Fitting a small helical binder to AseR

An oily protein surface poses a problem of shape. Nonpolar side chains gain from being buried together, but they have to fit without crowding each other or shutting charged groups away from water. The site considered here, on the helix-turn-helix transcriptional repressor AseR from Paenibacillaceae, is largely helical and rich in nonpolar residues, with a few charged ones among them.

The target sequence is: METTDMIQMMVLADLFKLLGDKTRLTIMALLQVQSLCVRDLVEILQASQPSVSQHLAKLKGQGLVKEERRGAWVFYSLNNEAAPVMKIILEHLPDVKPLVEKQQRVTLSS

The 67-residue minibinder starts as: GMTEEEEQLAILFIEFLAELAENGNKELARKLMQDPAFARLLRKFEENGFKPFPREKYRELKRLVEQ

Predicted complex (target, then binder):
Amino acid sequence: METTDMIQMMVLADLFKLLGDKTRLTIMALLQVQSLCVRDLVEILQASQPSVSQHLAKLKGQGLVKEERRGAWVFYSLNNEAAPVMKIILEHLPDVKPLVEKQQRVTLSS
Amino acid sequence: GMTEEEEQLAILFIEFLAELAENGNKELARKLMQDPAFARLLRKFEENGFKPFPREKYRELKRLVEQ
């Protein structure tokens, strides 16, 4: 049986289109390390806040990330219930833990 | 064989990998091409689905990731 479920194929097509963007792929790699707020992502990515927010909205709309309000802050994290193919892609992403740790040290020393 | 939907998915995947390779993520593209979940799709595409245009694109991708 080689037939692929049409719904699963549509989900895969949307994921490839979504993750073919360098910025969104990098956001996923960063969130794999830990949850981050928009400010952290802006600083690490060296991008504008509207751009980062737009990318996050697209990722959230496809169920790849979720947001959580912590007081006056909104934090983003990976959605653990994302499609199995997403887990395969995540396993091969580069380790960006040093970038996250560097940003956290800058934040604390300010 | 391969259905039209499976062929379209394989083409989208090849385009995704090519974009990764062109944007400096050649190692990621190589790893994904070799992952059992995706390697089977690519092998099926090679055996059943190659038309002149997608075949040129796939050949180009392989060259890029092997550099």
């Amino acid at each position: 049986m080689e037939t692929t479920d049409m719904i699963q194929m549509m989900v895969l097509a949307d994921l490839f289109k979504l993750l073919g963007d360098k910025t969104r792929l990098t956001i996923m790699a960063l969130l794999q390390v830990q949850s981050l707020c928009v400010r952290d992502l802006v600083e690490i990515l060296q991008a504008s806040q509207p751009s980062v927010s737009q990318h996050l909205a697209k990722l959230k709309g496809q169920g790849l990330v979720k947001e959580e309000r912590r007081g006056a802050w909104v934090f983003y994290s990976l959605n653990n219930e994302a499609a199995p193919v997403m887990k395969i892609i995540l396993e091969h992403l580069p380790d960006v833990k040093p970038l996250v740790e560097k940003q956290q040290r800058v934040t604390l020393s300010s | 064989g391969m259905t039209e939907e499976e062929e379209q998915l394989a083409i989208l995947f090849i385009e995704f990998l090519a974009e990764l390779a062109e944007n400096g993520n050649k190692e990621l593209a190589r790893k994904l091409m070799q992952d059992p979940a995706f390697a089977r799709l690519l092998r099926k595409f090679e055996e059943n689905g190659f038309k002149p245009f997608p075949r040129e694109k796939y050949r180009e991708l392989k060259r890029l990731v092997e550099q």

Every structure and outcome below is a computer prediction, and none is a measurement. Each variant is compared with the parent sequence, meaning the best design so far. Residues belong to the binder unless marked as the target's.

The first variant makes Leu9→Ala and Leu12→Ala in helix 1. Neither leucine has a known partner, because the starting design cannot be placed reliably on the target. The variant ranks better and becomes the parent sequence. Ala12 rests against target Ala13 and Phe16, while Ala9 grazes those two and target Met9 and Leu12. Smaller side chains probably let the helix lie closer.

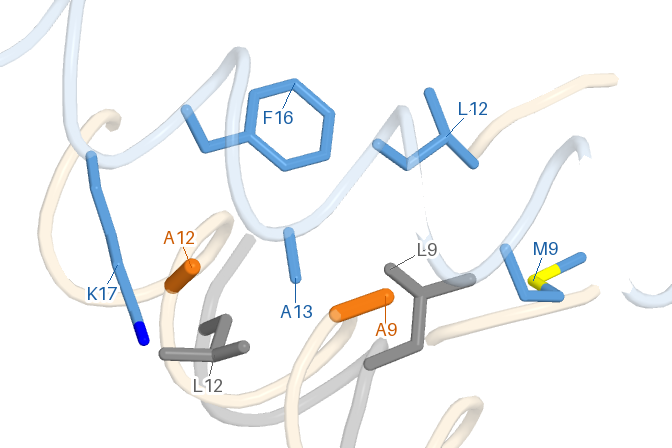
Leu9→Ala and Leu12→Ala near target Met9, Leu12, Ala13, Phe16 and Lys17, with old side chains gray, new ones orange and target residues blue. Only one of the repeated predictions is pictured each time, with dashes for its possible hydrogen bonds; only those that persist from model to model count as bonds in the text.

Ala12→Val comes with Phe16→Glu. Ala12 touches target Ala13 and Phe16, and the binder's Phe16 lies against target Phe16, Leu19, Gly20 and Leu25. This is a far poorer predicted binder, with no dependable placement. A charge in that nonpolar patch is a likely cause, though valine may also crowd the helix.

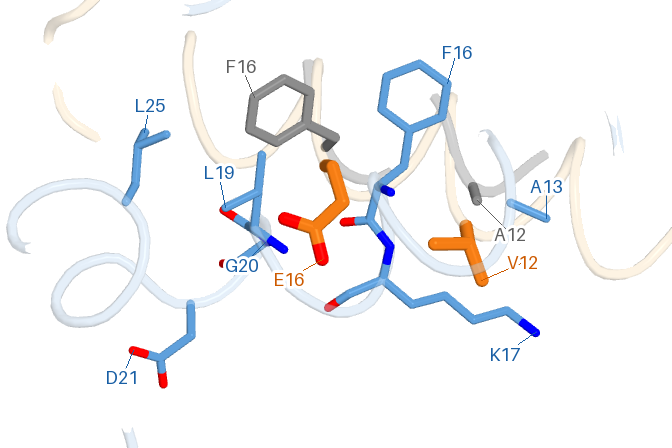
Ala12→Val and Phe16→Glu laid onto the parent's pose, near target Ala13, Phe16, Leu19 and Gly20.

Asn23→Met changes a helix 1 residue that just brushes target Lys22. The ranking is essentially unchanged, and the parent sequence stays. Methionine makes fuller contact with the lysine, which apparently adds little on its own.

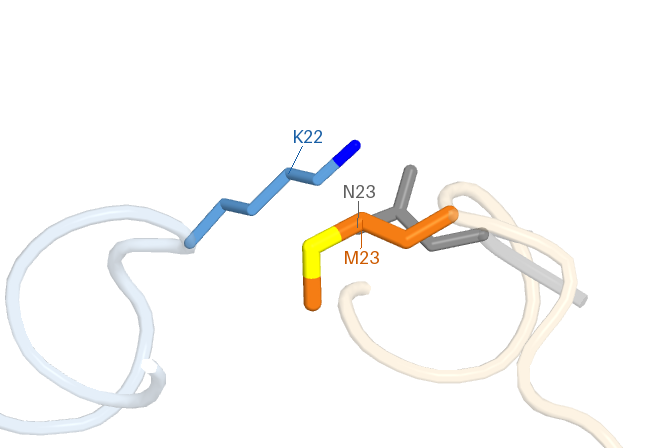
Asn23→Met beside target Lys22.

Phe13→Asn removes a ring that meets target Phe16, while Leu41→Ile alters a helix 3 residue with no consistent target partner. The pair is computed to be very unfavorable, and the docking becomes uncertain. Asparagine may be too polar here, or the branched isoleucine may disturb its helix.

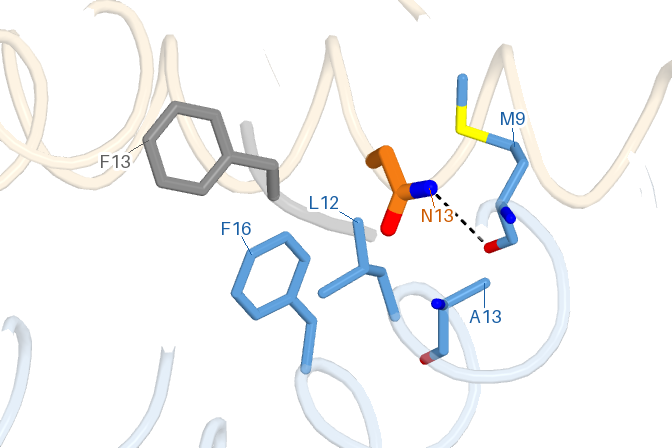
Phe13→Asn near target Met9, Leu12, Ala13 and Phe16.

Ala9→Met and Phe13→Tyr enlarge two residues beside target Phe16, the alanine also skimming target Met9, Leu12 and Ala13. This variant ranks worse and has no reliable pose. There may be too little room for the longer side chain, or no partner for tyrosine's hydroxyl.

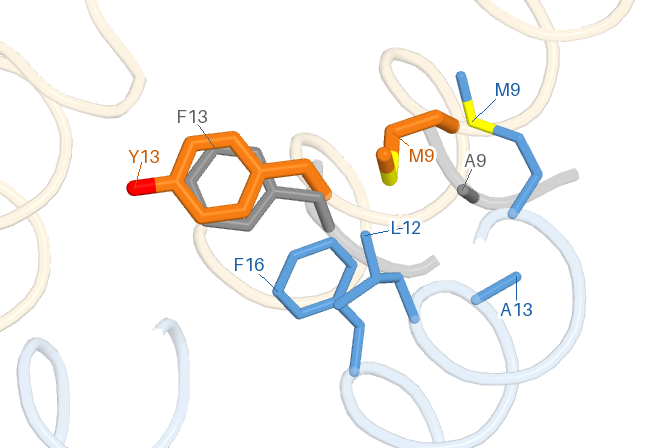
Ala9→Met and Phe13→Tyr near target Met9, Leu12, Ala13 and Phe16.

Asn23→Met returns alongside Asn25→Tyr. Asn23 lightly touches target Lys22, and Asn25, in the loop after helix 1, has no regular contact. The result is expected to be a stronger binder, and both substitutions are kept. Met23 now meets target Asp21, Kys22 and Leu25, and Tyr25 reaches target Leu25, Leu93 and Pro94. Since methionine alone made no difference, tyrosine probably drives the gain by covering more nonpolar surface, perhaps with methionine's help.

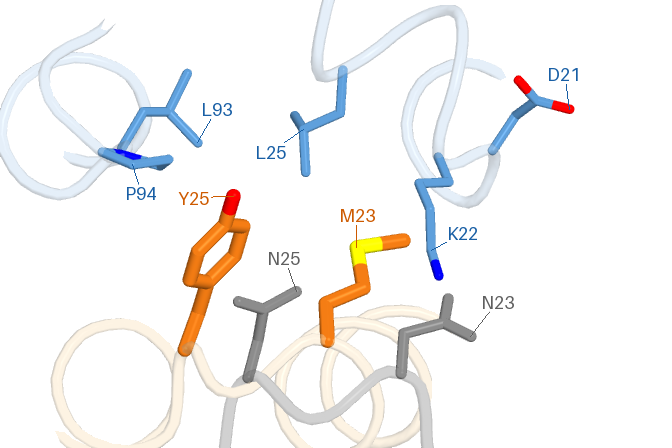
Asn23→Met and Asn25→Tyr with target Asp21, Lys22, Leu25, Leu93 and Pro94.

Next are Phe16→Trp and, in helix 2, Lys31→Gln. The phenylalanine sits against target Phe16, Leu19, Gly20 and Ile89, and the lysine touches and hydrogen-bonds to target His92. The combination is computed to be unfavorable, leaving the binder's position unclear. Tryptophan may be too bulky, although the two effects cannot be separated.

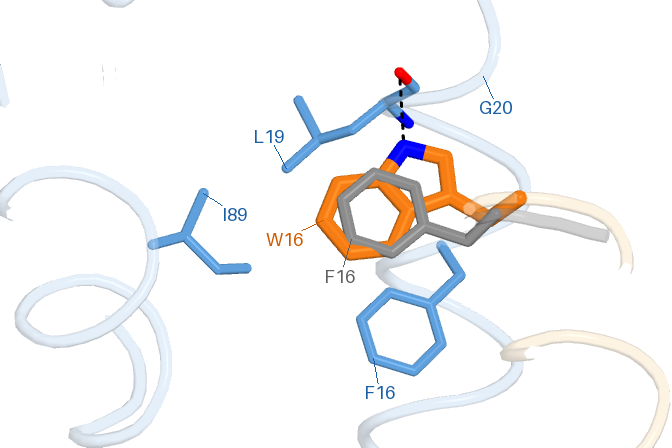
Phe16→Trp near target Phe16, Leu19, Gly20 and Ile89.

Phe16→Asn replaces that same ring, and Met23→Glu replaces the side chain lying along target Asp21, Lys22 and Leu25. The variant ranks far worse and finds no convincing pose. Both substitutions put polar groups where nonpolar ones were in contact, and glutamate may also be repelled by target Asp21.

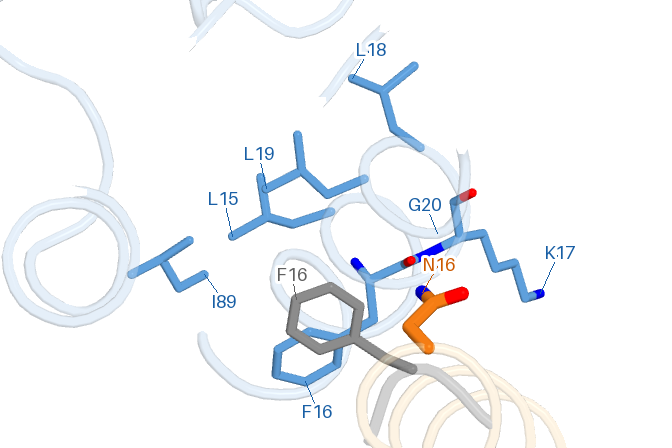
Phe16→Asn laid onto the parent's pose, near target Phe16, Leu19, Gly20 and Ile89.

Gln8→Phe alters a helix 1 residue in slight contact with target Ala13. With it comes Phe38→Lys in helix 3, where the ring meets target Leu12, Phe16 and Val85. A much weaker binder is expected, and its placement is unresolved. Burying lysine among those three residues would plausibly be costly.

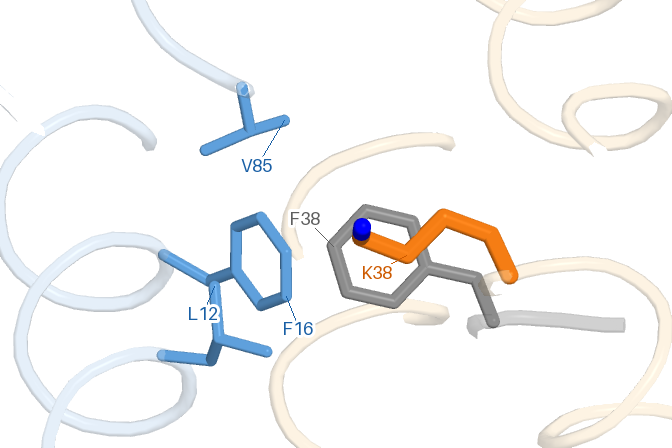
Phe38→Lys near target Leu12, Phe16 and Val85.

Glu19→Tyr changes a helix 1 residue touching target Gly20, while Phe38→Asn again replaces the ring beside target Leu12, Phe16 and Val85. This too is a far poorer predicted binder without a trustworthy pose. Two variants now suggest that position 38 dislikes polar groups, though each carries a second substitution.

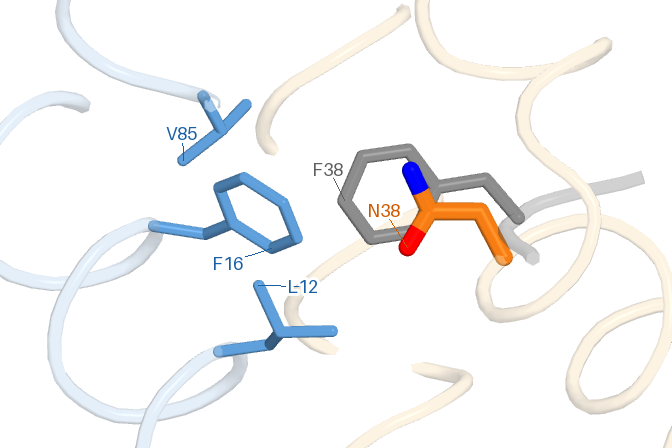
Phe38→Asn near target Leu12, Phe16 and Val85.

Thr3→Ser affects an N-terminal residue with no lasting target contact, and Lys31→Ala removes the hydrogen bond to target His92. The variant ranks better, so both pass into the parent sequence. Ser3 touches target Met1, and Ala31 still rests on the histidine. The hydrogen bond appears dispensable, but either substitution could account for the gain.

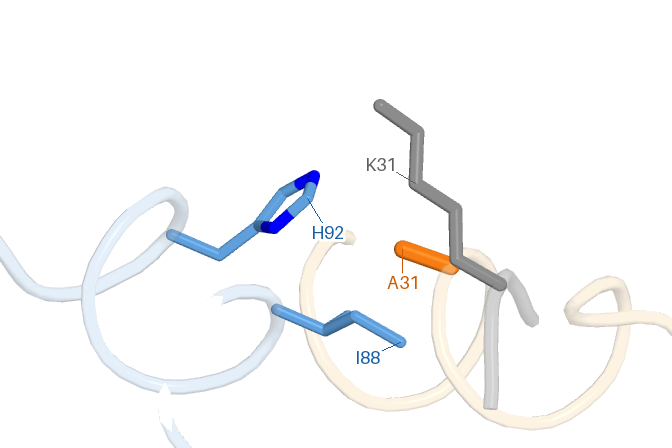
Lys31→Ala near target Ile88 and His92.

Phe38→Leu, made alone, replaces the ring contacting target Leu12, Phe16 and Val85. The result is a far better predicted binder and the new parent sequence. Leucine keeps only the contact with target Phe16, so added contact at this position is not the explanation. A smaller group that is still nonpolar may let the surrounding helices settle more comfortably.

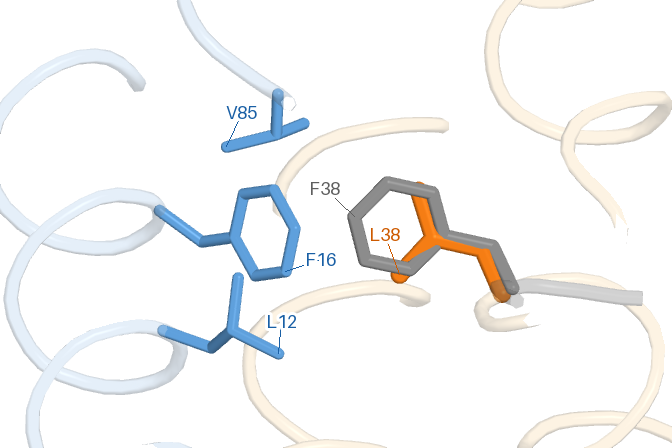
Phe38→Leu near target Leu12, Phe16 and Val85.

Phe50→Lys changes a loop residue that has no persistent contact with the target. It is computed to be favorable and is carried forward. Lysine has no steady partner either, and Leu32 loses its contact with target Ile89. The contacts do not explain this improvement.

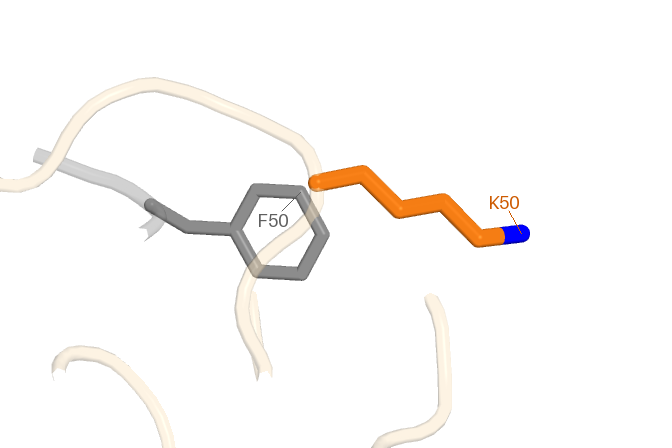
Phe50→Lys, with the old binder laid onto the new pose and no target residue close enough to draw.

Two helix 1 substitutions follow, Glu5→Leu and Leu20→Ala. Glu5 lies against target Met6 and Met10, and Leu20 grazes target Leu25. The variant is expected to be a weaker binder. Leu5 adds target Met1 to its partners, while Ala20 loses touch. Some contacts form elsewhere, but Ala12 parts from target Phe16 and the binder's Phe16 from target Ile89. Those central losses may outweigh the additions.

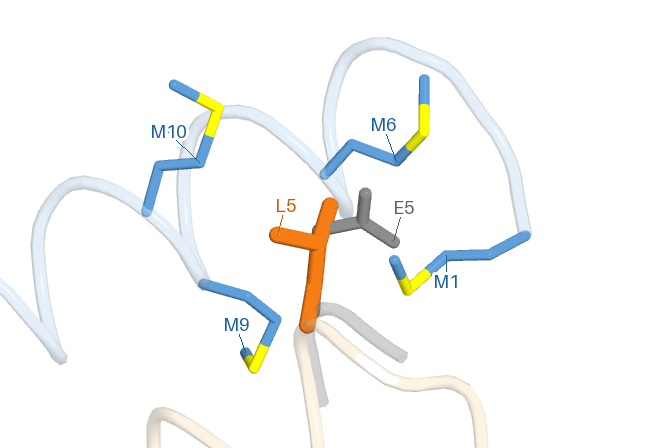
Glu5→Leu near target Met1, Met6, Met9 and Met10.

Phe13→Leu replaces a ring in contact with target Phe16. The variant ranks about level with the parent sequence and is not adopted. Leucine keeps the contact, and Tyr25 picks up target Leu93. Position 13 seems to need no aromatic ring as long as a nonpolar group fills it.

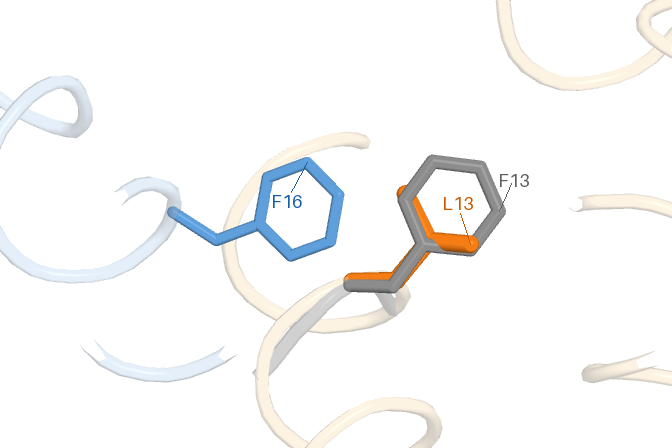
Phe13→Leu beside target Phe16.

Gln8→Glu is then combined with Phe13→Leu, at positions that skim target Ala13 and touch target Phe16, respectively. Predicted binding is again about the same, and the parent sequence stands. Glu8 forms a salt bridge with target Lys17, and Leu13 behaves as before. Because leucine alone was neutral, the ion pair seems to add little, perhaps because water competes for both charges.

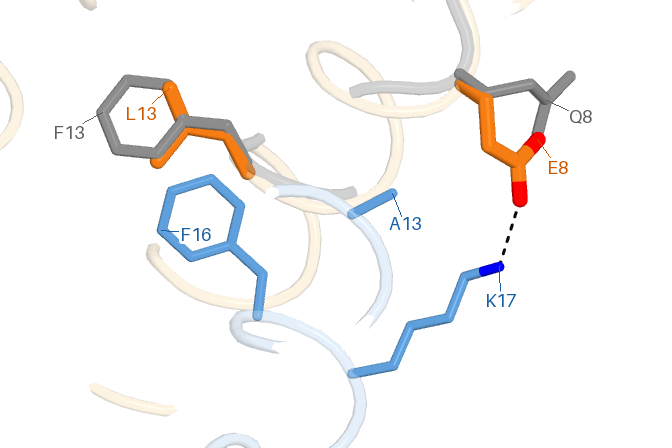
Gln8→Glu and Phe13→Leu with target Ala13, Phe16 and Lys17.

Ala12→Leu enlarges a residue nestled against target Ala13, Phe16 and Lys17, while Leu38→Ala shrinks one that touches target Phe16. Together they rank far worse. Neither new side chain contacts that phenylalanine, and although Leu41 gains target Met9, Glu5, Glu6 and Met23 each lose a partner. Leu12 may prop the helix away, and Ala38 may leave a gap.

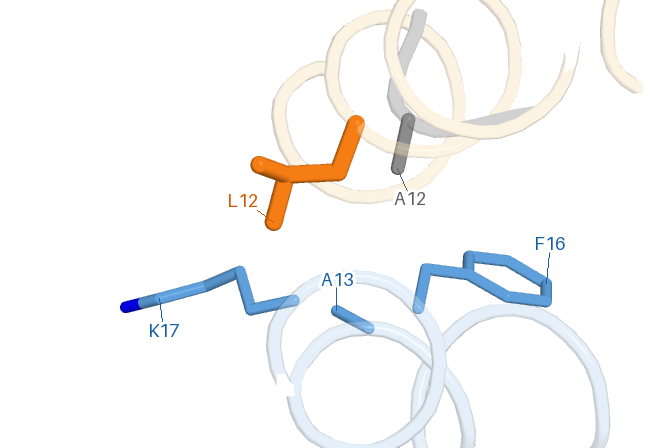
Ala12→Leu near target Ala13, Phe16 and Lys17.

Phe16→Glu is paired with Glu19→Met. The ring contacts target Phe16, Leu19, Gly20 and Ile89, and Glu19 touches target Gly20. The change is computed to be strongly unfavorable. The binder shifts, leaving Glu16 against target Phe16 and Lys17 and loosening contacts earlier in helix 1. Met19 still meets the glycine and Leu32 gains target Phe16, but neither seems to make up for the missing ring.

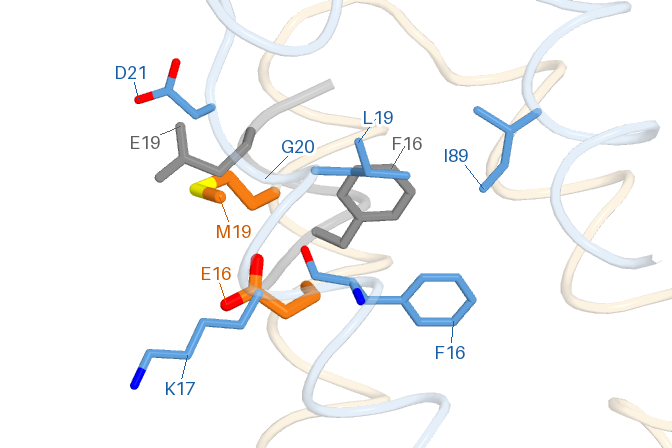
Phe16→Glu and Glu19→Met near target Phe16, Lys17, Leu19, Gly20 and Ile89.

Ala9→Leu and Ala12→Gly change residues touching, respectively, target Met9 and target Ala13, Phe16 and Lys17. This is a poorer predicted binder. Leu9 spreads across target Met9, Leu12, Ala13 and Phe16, but Gly12 only brushes the phenylalanine. Glu5 loses target Met10, and Leu38 loses target Phe16. Leucine may displace its neighbors, while glycine offers less surface and tends to weaken helices.

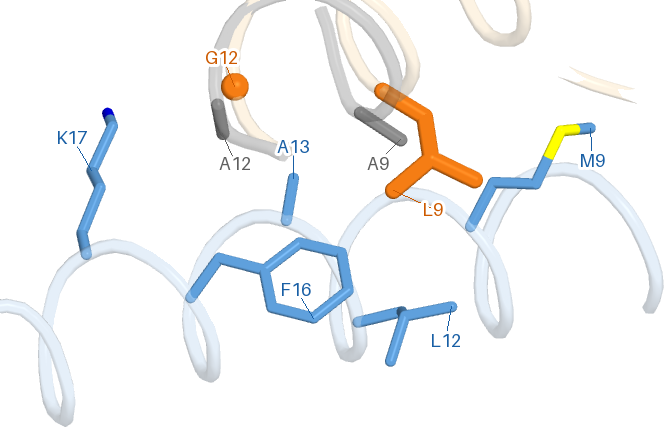
Ala9→Leu and Ala12→Gly near target Met9, Leu12, Ala13, Phe16 and Lys17.

The best design overall carries Thr3→Ser, Leu9→Ala, Leu12→Ala, Asn23→Met, Asn25→Tyr, Lys31→Ala, Phe38→Leu and Phe50→Lys. It ranks far better than the start and has a confidently modelled interface.

Its sequence is: GMSEEEEQAAIAFIEFLAELAEMGYKELARALMQDPALARLLRKFEENGKKPFPREKYRELKRLVEQ

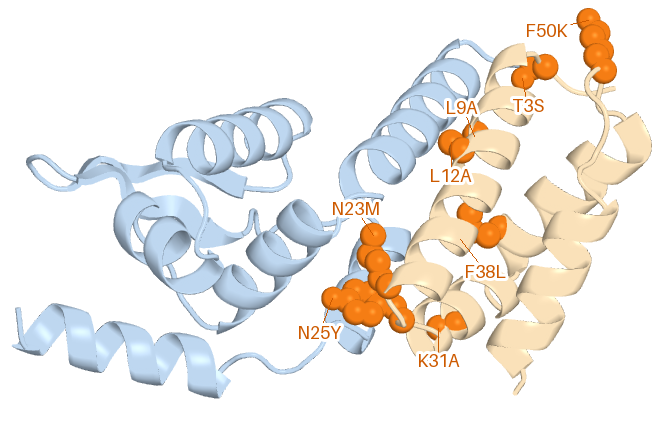
The final complex, with the target pale blue, the binder pale orange and side chains that differ from the start as orange spheres.

The predictions favor a close nonpolar fit around target Phe16, which binder positions 12, 13, 16 and 38 all touch. They favor alanine at 9 and 12, phenylalanine at 16, phenylalanine or leucine at 13, and leucine at 38, where a single substitution gives a large gain. Met23 and Tyr25 extend the interface over target Leu25 and its neighbors. Leu28, Ala31, Leu32 and Asp35 cover the stretch containing target Ile88, Ile89 and His92, while Glu5 and Glu6 meet the target's N-terminal methionines, though of these only positions 5 and 31 were varied.

The computed results argue against polar or charged groups at 13, 16 and 38, extra bulk at 9, 12 and 16, and trimming to glycine at 12 or alanine at 38. These cautions come from paired substitutions, so each is an inference. Neither the hydrogen bond to target His92 nor the salt bridge to target Lys17 appears necessary. What this target seems to favor is nonpolar side chains sized to the space available.